The target is a DUF6314 domain-containing protein from Rhodovibrio.

Target sequence: MPVYDLCAFFVGRWAIVREIEDRRAGVRHVMRGSGTFALPSGDPAGLLYDETVTWRPAGQEMTGTRRYRIANLAGARAEVLFDDGRPFHALDLSAGTCAVHHDCPPDVYDGLYRVLDTDRFTVRWAVTGPRKDSVLMTTFKREP

Starting nanobody, numbered sequentially along the chain: EVQLVESGGGLVQAGGSLRLSCVASGILIENYLMAWYRQPPGNERDWVATIVREYTQYADSVKGRFTVSRDNAKNTLYLQMNSLEPEDTATYYCWDNAHKIWGQGTLVTVSS

This is the structural model for those sequences.
């Protein structure tokens, strides 16, 4: 589904299910939690993304957090930054999908965003490198 | 294609109230970040309020006095302005952030 206003699409709270296939270790993990895209105070210029997920490798509960900044919002287009302001990737959802790329030497991150409807999108990452071979599939479902 | 038309401006005494309207065409405002800005005489355009989905944000100078809202069936954005002060005198503009489109503006004059 095309998105013409990224801010209007992303803002709010999302339930997360993240499936990780670690092909190097031959294991699979499922993470669950939530992510929030929040408007910062002041003139509308971007979004702040914060997530918290849990999973149980070897029976013990682990918690992970992640932060991004969504900057330079212009309709269907934005720049996704790490929390320290370093570039992560560009984003354009005008076609309802976006292939994205990030080099983190020696590793390569190839991503695909897909908007399924007004309340669901997915992001798939393929991470490859000398010590990495994994696929992350995250499903986002808008919470009420 | 996208058009925004403001109305409801006028002359009001300090402490009074006004309701501004912005009728949109070419978009469904429920799917977009919409905002109000104002330009005081001889000054630059200042941000006033934002609405996106169920979320609202306000400039500190208007918080508690102004309320942004919309009627999706009428495709209309509103700004309810209460406890008006002379410093609120400005031309008020509706803004579509995604398309970078301004309305023509509606003048609000608050007299003491």
């Amino acid at each position: 589904m095309p998105v013409y206003d990224l801010c209007a699409f992303f803002v709010g709270r999302w339930a997360i299910v993240r499936e990780i296939e670690d092909r190097r270790a031959g294991v699979r993990h499922v993470m669950r939690g939530s992510g929030t895209f929040a408007l910062p105070s002041g003139d509308p210029a971007g979004l702040l993304y914060d997530e918290t997920v849990t999973w149980r490798p070897a029976g013990q509960e682990m918690t992970g957090t992640r932060r991004y900044r969504i900057a330079n919002l212009a309709g269907a287009r934005a720049e996704v930054l790490f929390d320290d302001g370093r570039p992560f990737h560009a984003l354009d959802l005008s076609a309802g999908t976006c292939a994205v790329h990030h080099d983190c030497p020696p590793d390569v991150y190839d991503g695909l965003y897909r908007v399924l409807d007004t309340d669901r999108f997915t992001v798939r990452w393929a991470v490859t490198g000398p010590r990495k071979d994994s696929v992350l599939m995250t499903t986002f479902k808008r919470e009420p | 294609e996208v058009q925004l038309v403001e109305s409801g401006g006028g002359l009001v005494q300090a402490g009074g109230s006004l309701r501004l309207s912005c009728v949109a065409s070419g978009i469904l405002i429920e799917n977009y970040l919409m905002a109000w800005y104002r330009q005081p005489p001889g000054n630059e355009r200042d941000w006033v309020a934002t609405i996106v989905r169920e979320y609202t944000q306000y400039a500190d100078s208007v918080k508690g006095r102004f309320t942004v809202s919309r009627d999706n069936a009428k495709n209309t954005l509103y700004l309810q302005m209460n406890s008006l002060e002379p410093e609120d005198t400005a031309t008020y503009y509706c803004w579509d952030n995604a398309h970078k489109i301004w309305g023509q503006g509606t003048l609000v004059t608050v007299s003491s």

Every structure and outcome here comes from computation, and none has been measured in an experiment.

## Design 1: positions 32 and 98

The nanobody receives Tyr32Lys in CDR1 and Ala98Lys in CDR3, and predicted affinity falls sharply. Both original residues rest against the target's Asp5, and Tyr32 also meets its Tyr4. Lysines might seem natural partners for an aspartate, but this variant cannot be placed reliably on the target. The starting design remains the running best.

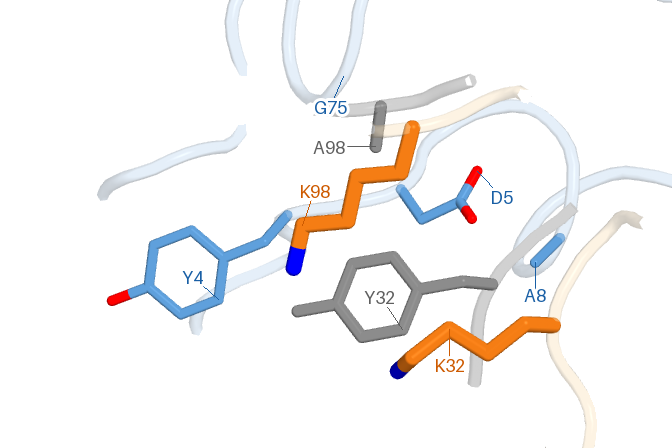
Ala98Lys and Tyr32Lys near target Tyr4, Asp5, Ala8 and Gly75, with old side chains gray, new ones orange and target residues blue. Dashes in these pictures mark polar contacts in a single prediction; the description keeps to bonds found in a majority of the models.

## Design 2: positions 55 and 100

Tyr55Leu in CDR2 and Lys100Tyr in CDR3 are predicted to weaken binding greatly. Tyr55 covers the target's Val11 and Gly12, whereas leucine only grazes Val11. Position 100 trades a glancing contact with target Leu73 for packing against Ala74, and the binder's Tyr32 loses target Tyr4. We keep neither replacement.

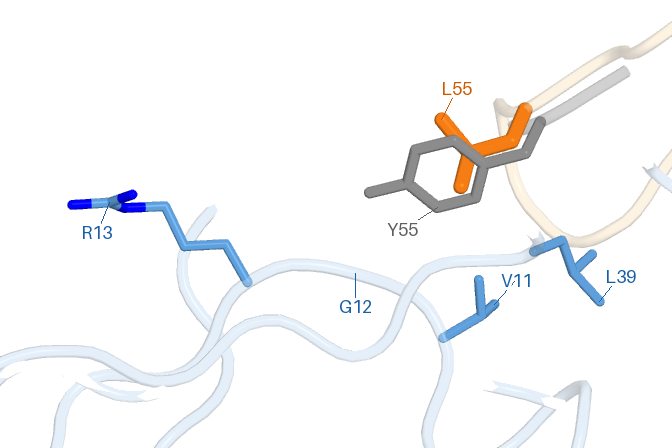
Tyr55Leu beside target Val11, Gly12, Arg13 and Leu39.

## Design 3: positions 32 and 55

With Tyr32Phe and Tyr55Ile, predicted binding is stronger. Phenylalanine keeps the contacts with target Tyr4 and Asp5, so the hydroxyl appears dispensable. Isoleucine gives up target Gly12 but sits against Val11 more fully than leucine did, perhaps because it branches nearer the backbone. The pair shares the credit, and this becomes the running best.

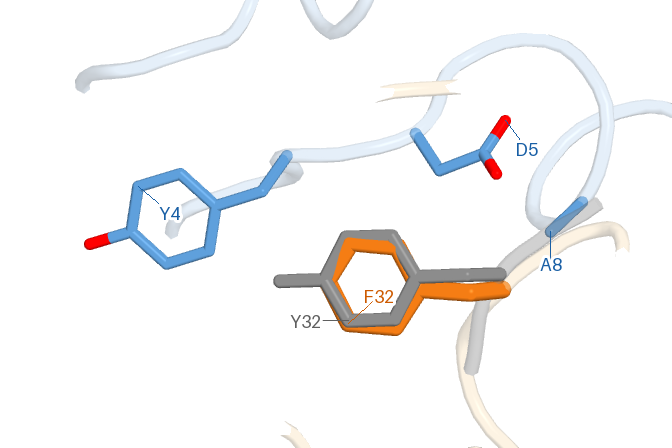
Tyr32Phe with target Tyr4, Asp5 and Ala8.

## Design 4: positions 52 and 98

Next come Val52Ile in CDR2 and Ala98Ser, and the predicted effect is strongly negative. In the running best, Val52 nestles against the target's Ala8 and Val11, and Ala98 against its Asp5. Each grows only a little, yet the modelled complex becomes uncertain. One of these spots may be tight, and both replacements are dropped.

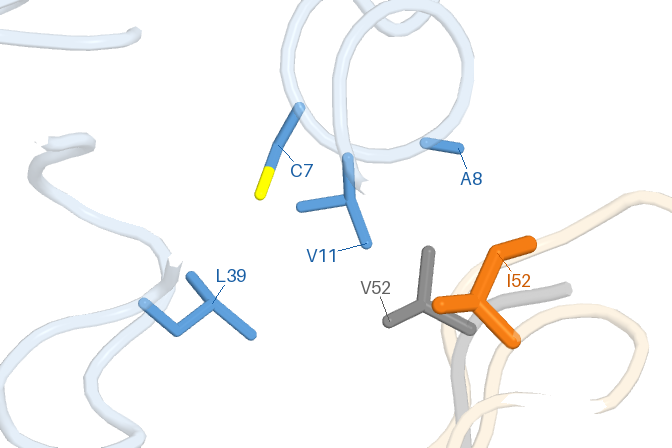
Val52Ile among target Cys7, Ala8, Val11 and Leu39.

## Design 5: positions 50 and 53

Predicted affinity drops steeply with Thr50Ile and Arg53Pro, both in CDR2. Thr50 only brushes target Leu39, but Arg53 lies along Ala8, Val11 and Arg142. Proline removes that reach and constrains the backbone, which may be why no dependable binding arrangement emerges. The running best stands.

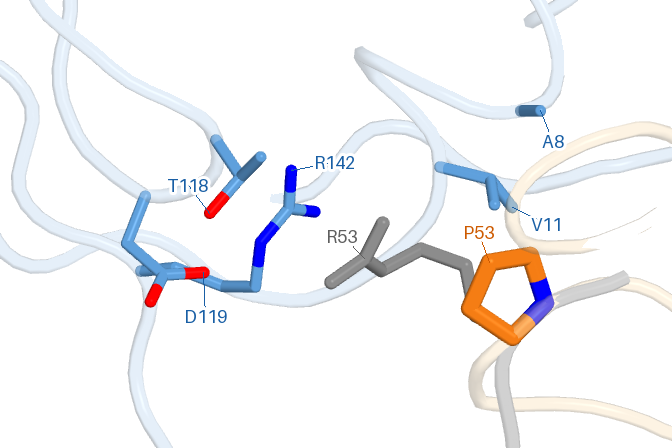
Arg53Pro, overlaid on the earlier design's pose, with target Ala8, Val11, Thr118, Asp119 and Arg142.

## Design 6: positions 31 and 98

Asn31Leu in CDR1, together with Ala98Tyr, makes predicted binding much weaker. Asn31 skims the target's Asp5 and Ala8, while Ala98 sits directly against Asp5. The variant's position is too uncertain to read new contacts, and we set it aside. Lysine, serine and tyrosine at 98 have all accompanied losses, hinting at little room there.

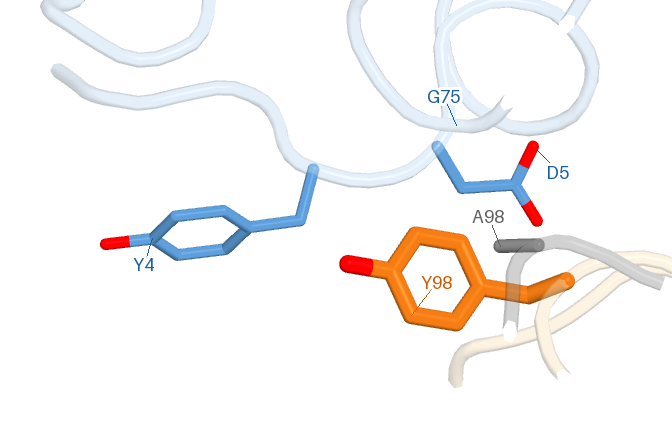
Ala98Tyr near target Tyr4, Asp5 and Gly75.

## Design 7: positions 52 and 53

Val52Ile and Arg53Lys are predicted to weaken binding severely. The original residues share the target's Ala8 and Val11. Although the replacements preserve hydrophobicity and charge respectively, the variant finds no trustworthy fit, suggesting that exact shape matters on this patch. Neither is carried forward.

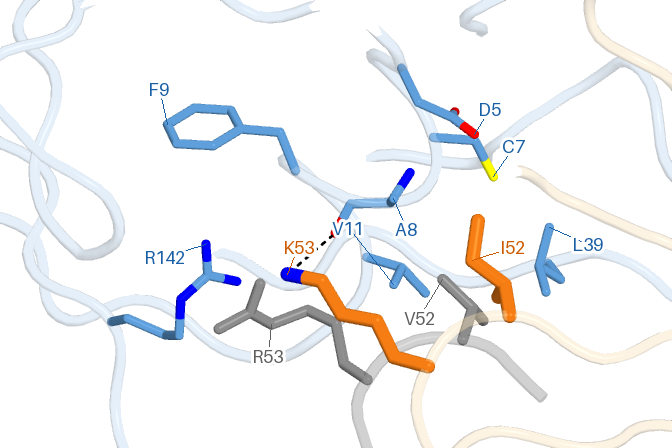
Arg53Lys and Val52Ile with target Asp5, Cys7, Ala8, Phe9, Val11, Leu39 and Arg142.

## Design 8: positions 53 and 97

For Arg53Phe with Asn97Arg in CDR3, the predicted effect is large and negative. The binder's Arg53 sits close to the target's Arg142, so removing a like charge looks attractive, but that side chain also supplies packing. Asn97 leans on target Pro44. With no credible placement for the variant, we cannot divide the blame, and the running best stays.

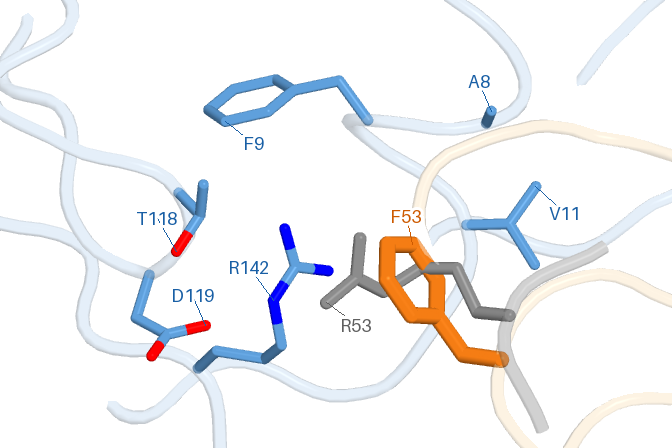
Arg53Phe with target Ala8, Phe9, Val11, Thr118, Asp119 and Arg142.

## Design 9: positions 33 and 53

Leu33Pro in CDR1 and Arg53Val send predicted affinity far down. Leu33 makes a backbone hydrogen bond to target Asp5 and contacts Cys7, Leu39 and Pro44. Proline has no amide hydrogen to donate, and valine lacks arginine's reach toward target Arg142. Either could explain the poorly defined complex, and both are discarded.

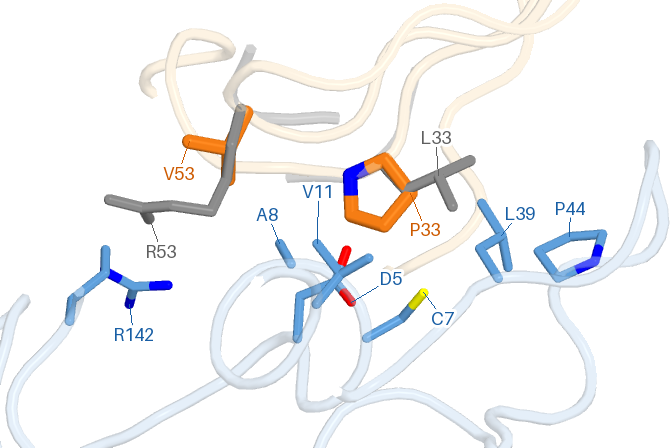
Arg53Val and Leu33Pro, overlaid on the earlier design's pose, with target Asp5, Cys7, Ala8, Val11, Leu39, Pro44 and Arg142.

## Design 10: positions 31 and 97

Asn31Trp and Asn97Lys are predicted to strengthen binding. Where Asn31 merely skims the surface, the large tryptophan ring reaches target Thr118. Lys97 exchanges simple packing on target Pro44 for a hydrogen bond to its backbone and a salt bridge with Asp43. These gains plausibly outweigh the binder's Leu33 losing touch with Pro44, and we have a new running best.

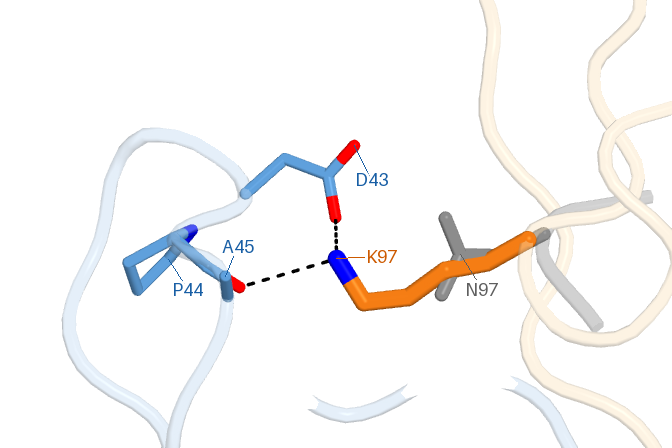
Asn97Lys beside target Asp43, Pro44 and Ala45.

## Design 11: positions 31 and 58

With Trp31Val, and Tyr58Phe in CDR2, predicted affinity falls. Valine loses target Thr118 and only grazes Asp5 and Ala8, much as asparagine did. Position 58 brushes target Ser41 with either ring, so the missing tryptophan is the likelier cause. We keep Trp31 and Tyr58.

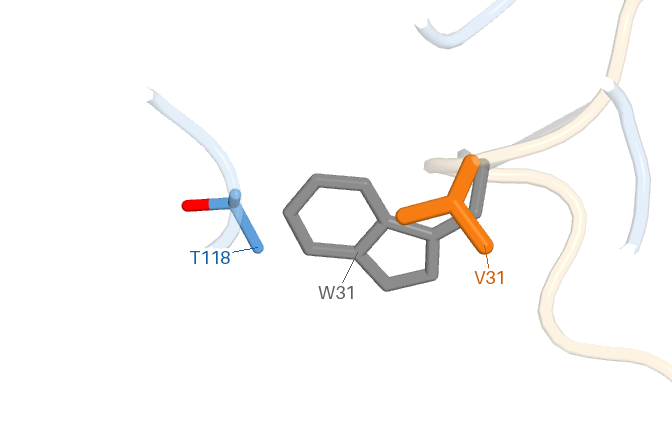
Trp31Val near target Thr118.

## Design 12: positions 33 and 57

The predicted effect of Leu33Phe, with Gln57Leu in CDR2, is positive. Phenylalanine retains the backbone hydrogen bond to target Asp5 and adds packing against Cys7, Asp43 and Pro44. Leu57 gives up glutamine's hydrogen bond to the backbone of target Leu39 but stays against that residue, a good hydrophobic match.

Nearby, the binder's Thr50 gains a hydrogen bond to the backbone of target Gly42, and Lys97 reaches target Cys7, while framework Trp47 loses target Asp43. Both replacements join the running best.

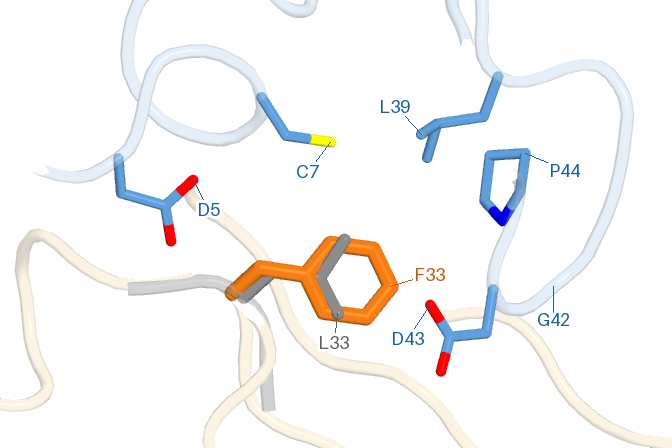
Leu33Phe among target Asp5, Cys7, Leu39, Gly42, Asp43 and Pro44.

## Design 13: positions 33 and 53

Predicted binding is far weaker with Phe33His and Arg53Lys. Histidine adds a hydrogen bond to target Asp5 but lets go of Asp43 and Pro44. Lys53 keeps target Val11 and the nearby like charge of Arg142, without packing against that arginine. The binder also loses Trp95's hydrogen bond to target Asp43 and Lys97's contact with Cys7. The new bond apparently cannot cover these losses, so the running best holds.

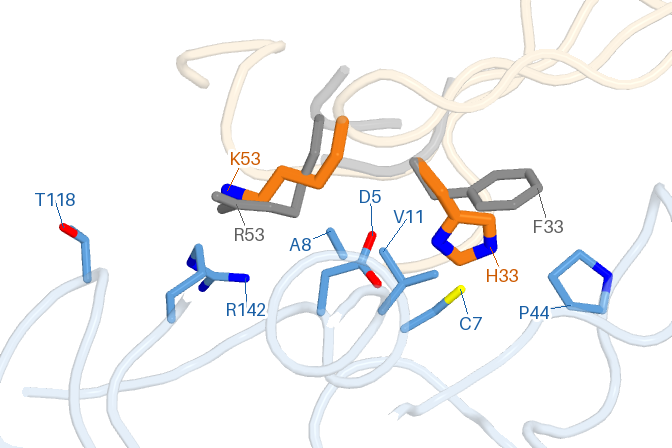
Phe33His and Arg53Lys with target Asp5, Cys7, Ala8, Val11, Pro44, Thr118 and Arg142.

## Design 14: positions 31 and 97

Trp31Asn and Lys97Leu lower predicted affinity substantially. Asparagine surrenders target Thr118. Leucine rests on target Pro44 but loses the hydrogen bond to its backbone, the Asp43 salt bridge and the Cys7 contact. The binder's Phe33 picks up target Leu39, yet both it and Trp95 lose Asp43. This suggests that lysine helps organize its neighbours around the aspartate, and we retain Trp31 and Lys97.

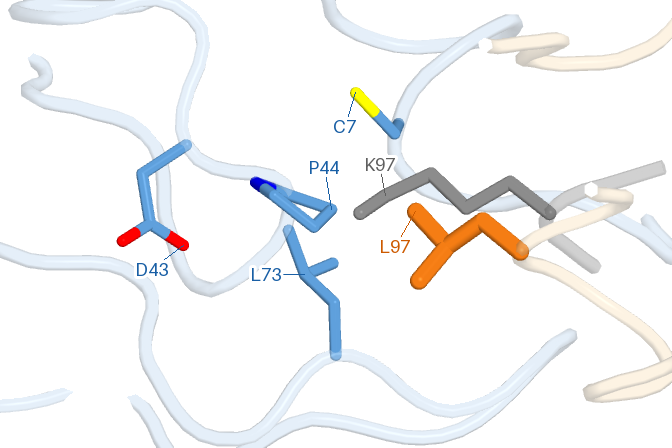
Lys97Leu with target Cys7, Asp43, Pro44 and Leu73.

## Design 15: positions 52 and 53

Combining Val52Ile with Arg53Pro is predicted to weaken binding markedly. In the running best, Val52 meets target Ala8 and Val11, and Arg53 meets Val11 and Arg142. The variant has no reliable placement, like every earlier design containing either replacement, and it is not kept.

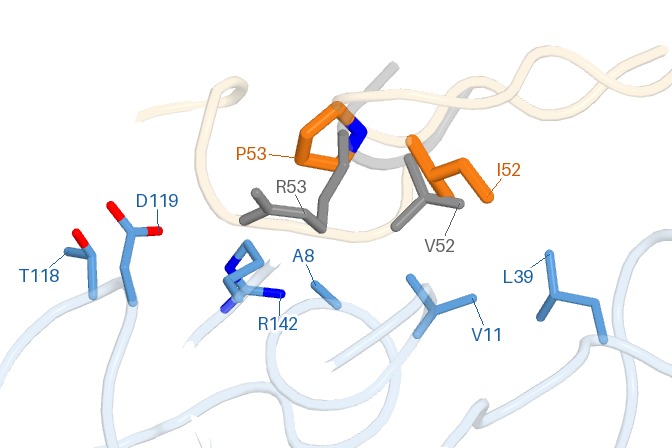
Arg53Pro and Val52Ile, overlaid on the earlier design's pose, with target Ala8, Val11, Leu39, Thr118, Asp119 and Arg142.

## Design 16: positions 53 and 57

Arg53Lys with Leu57Ile gives weaker predicted binding. Isoleucine still contacts target Leu39. Lysine, however, loses the packing against target Val11 and Arg142 while remaining near the latter's positive charge. Arginine's longer side chain and flat tip probably make contacts that offset the repulsion. The running best is unchanged.

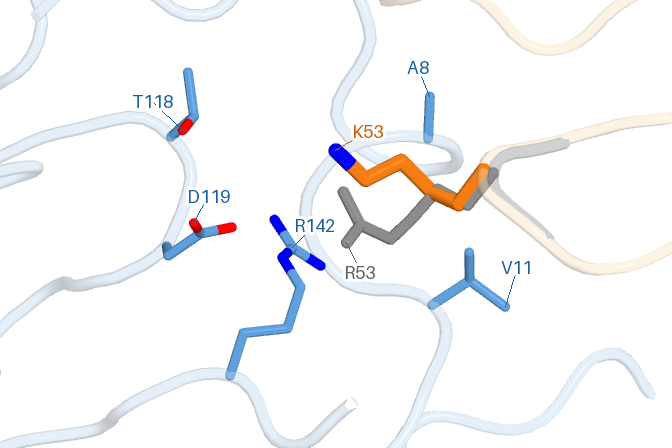
Arg53Lys with target Ala8, Val11, Thr118, Asp119 and Arg142.

## Design 17: positions 53 and 97

With Arg53Glu and Lys97Ala, the predicted effect is heavily negative. Glutamate could in principle attract target Arg142, but alanine cannot supply lysine's salt bridge to target Asp43 or its hydrogen bond to Pro44. The modelled complex is too uncertain to show whether the charge reversal offers anything, and neither replacement is kept.

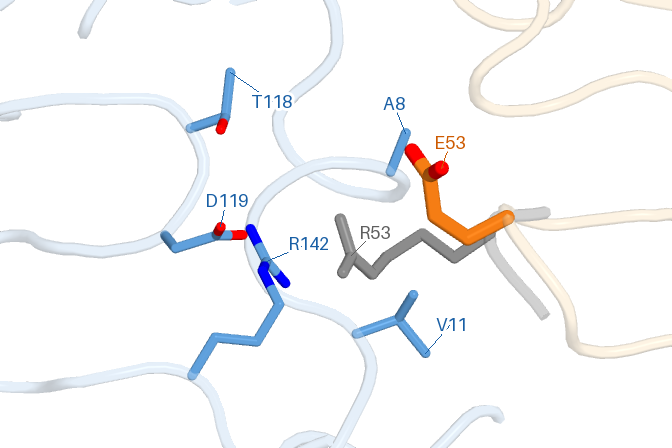
Arg53Glu, overlaid on the earlier design's pose, with target Ala8, Val11, Thr118, Asp119 and Arg142.

## What this target wants

The best overall is design 12, carrying Asn31Trp, Tyr32Phe, Leu33Phe, Tyr55Ile, Gln57Leu and Asn97Lys. Its interface is modelled with confidence, and its predicted binding is far stronger than the starting nanobody's.

Final sequence: EVQLVESGGGLVQAGGSLRLSCVASGILIEWFFMAWYRQPPGNERDWVATIVREITLYADSVKGRFTVSRDNAKNTLYLQMNSLEPEDTATYYCWDKAHKIWGQGTLVTVSS

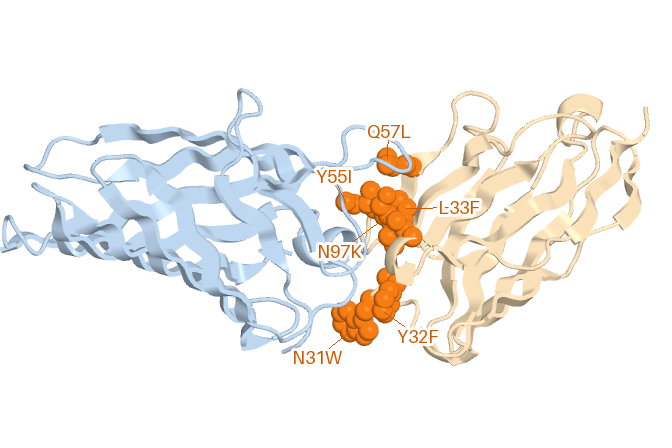
The whole final complex, with the target pale blue, the binder pale orange and side chains that differ from the start as orange spheres.

The predictions favor aromatic side chains across CDR1: Trp31 reaching target Thr118, Phe32 against target Tyr4 and Asp5, and Phe33 against target Cys7, Asp43 and Pro44, with its backbone bonded to Asp5. Around the target's Asp43 they favor polar partners, namely a salt bridge from the binder's Lys97 and hydrogen bonds from its Tyr37 and Trp95. The binder's Trp47 and Thr50 hold the adjacent target Gly42.

In CDR2, they favor closely fitted aliphatic residues: Val52 on target Ala8 and Val11, Ile55 on Val11, and Leu57 on Leu39. They also favor keeping the binder's Arg53, despite the like charge of target Arg142.

What the predictions discourage in the binder is enlarging Val52 or Ala98, replacing Arg53, shrinking Trp31, putting proline or histidine at 33, or swapping Lys97 for a nonpolar residue. Because every replacement came paired with another, these preferences for individual positions remain inferences.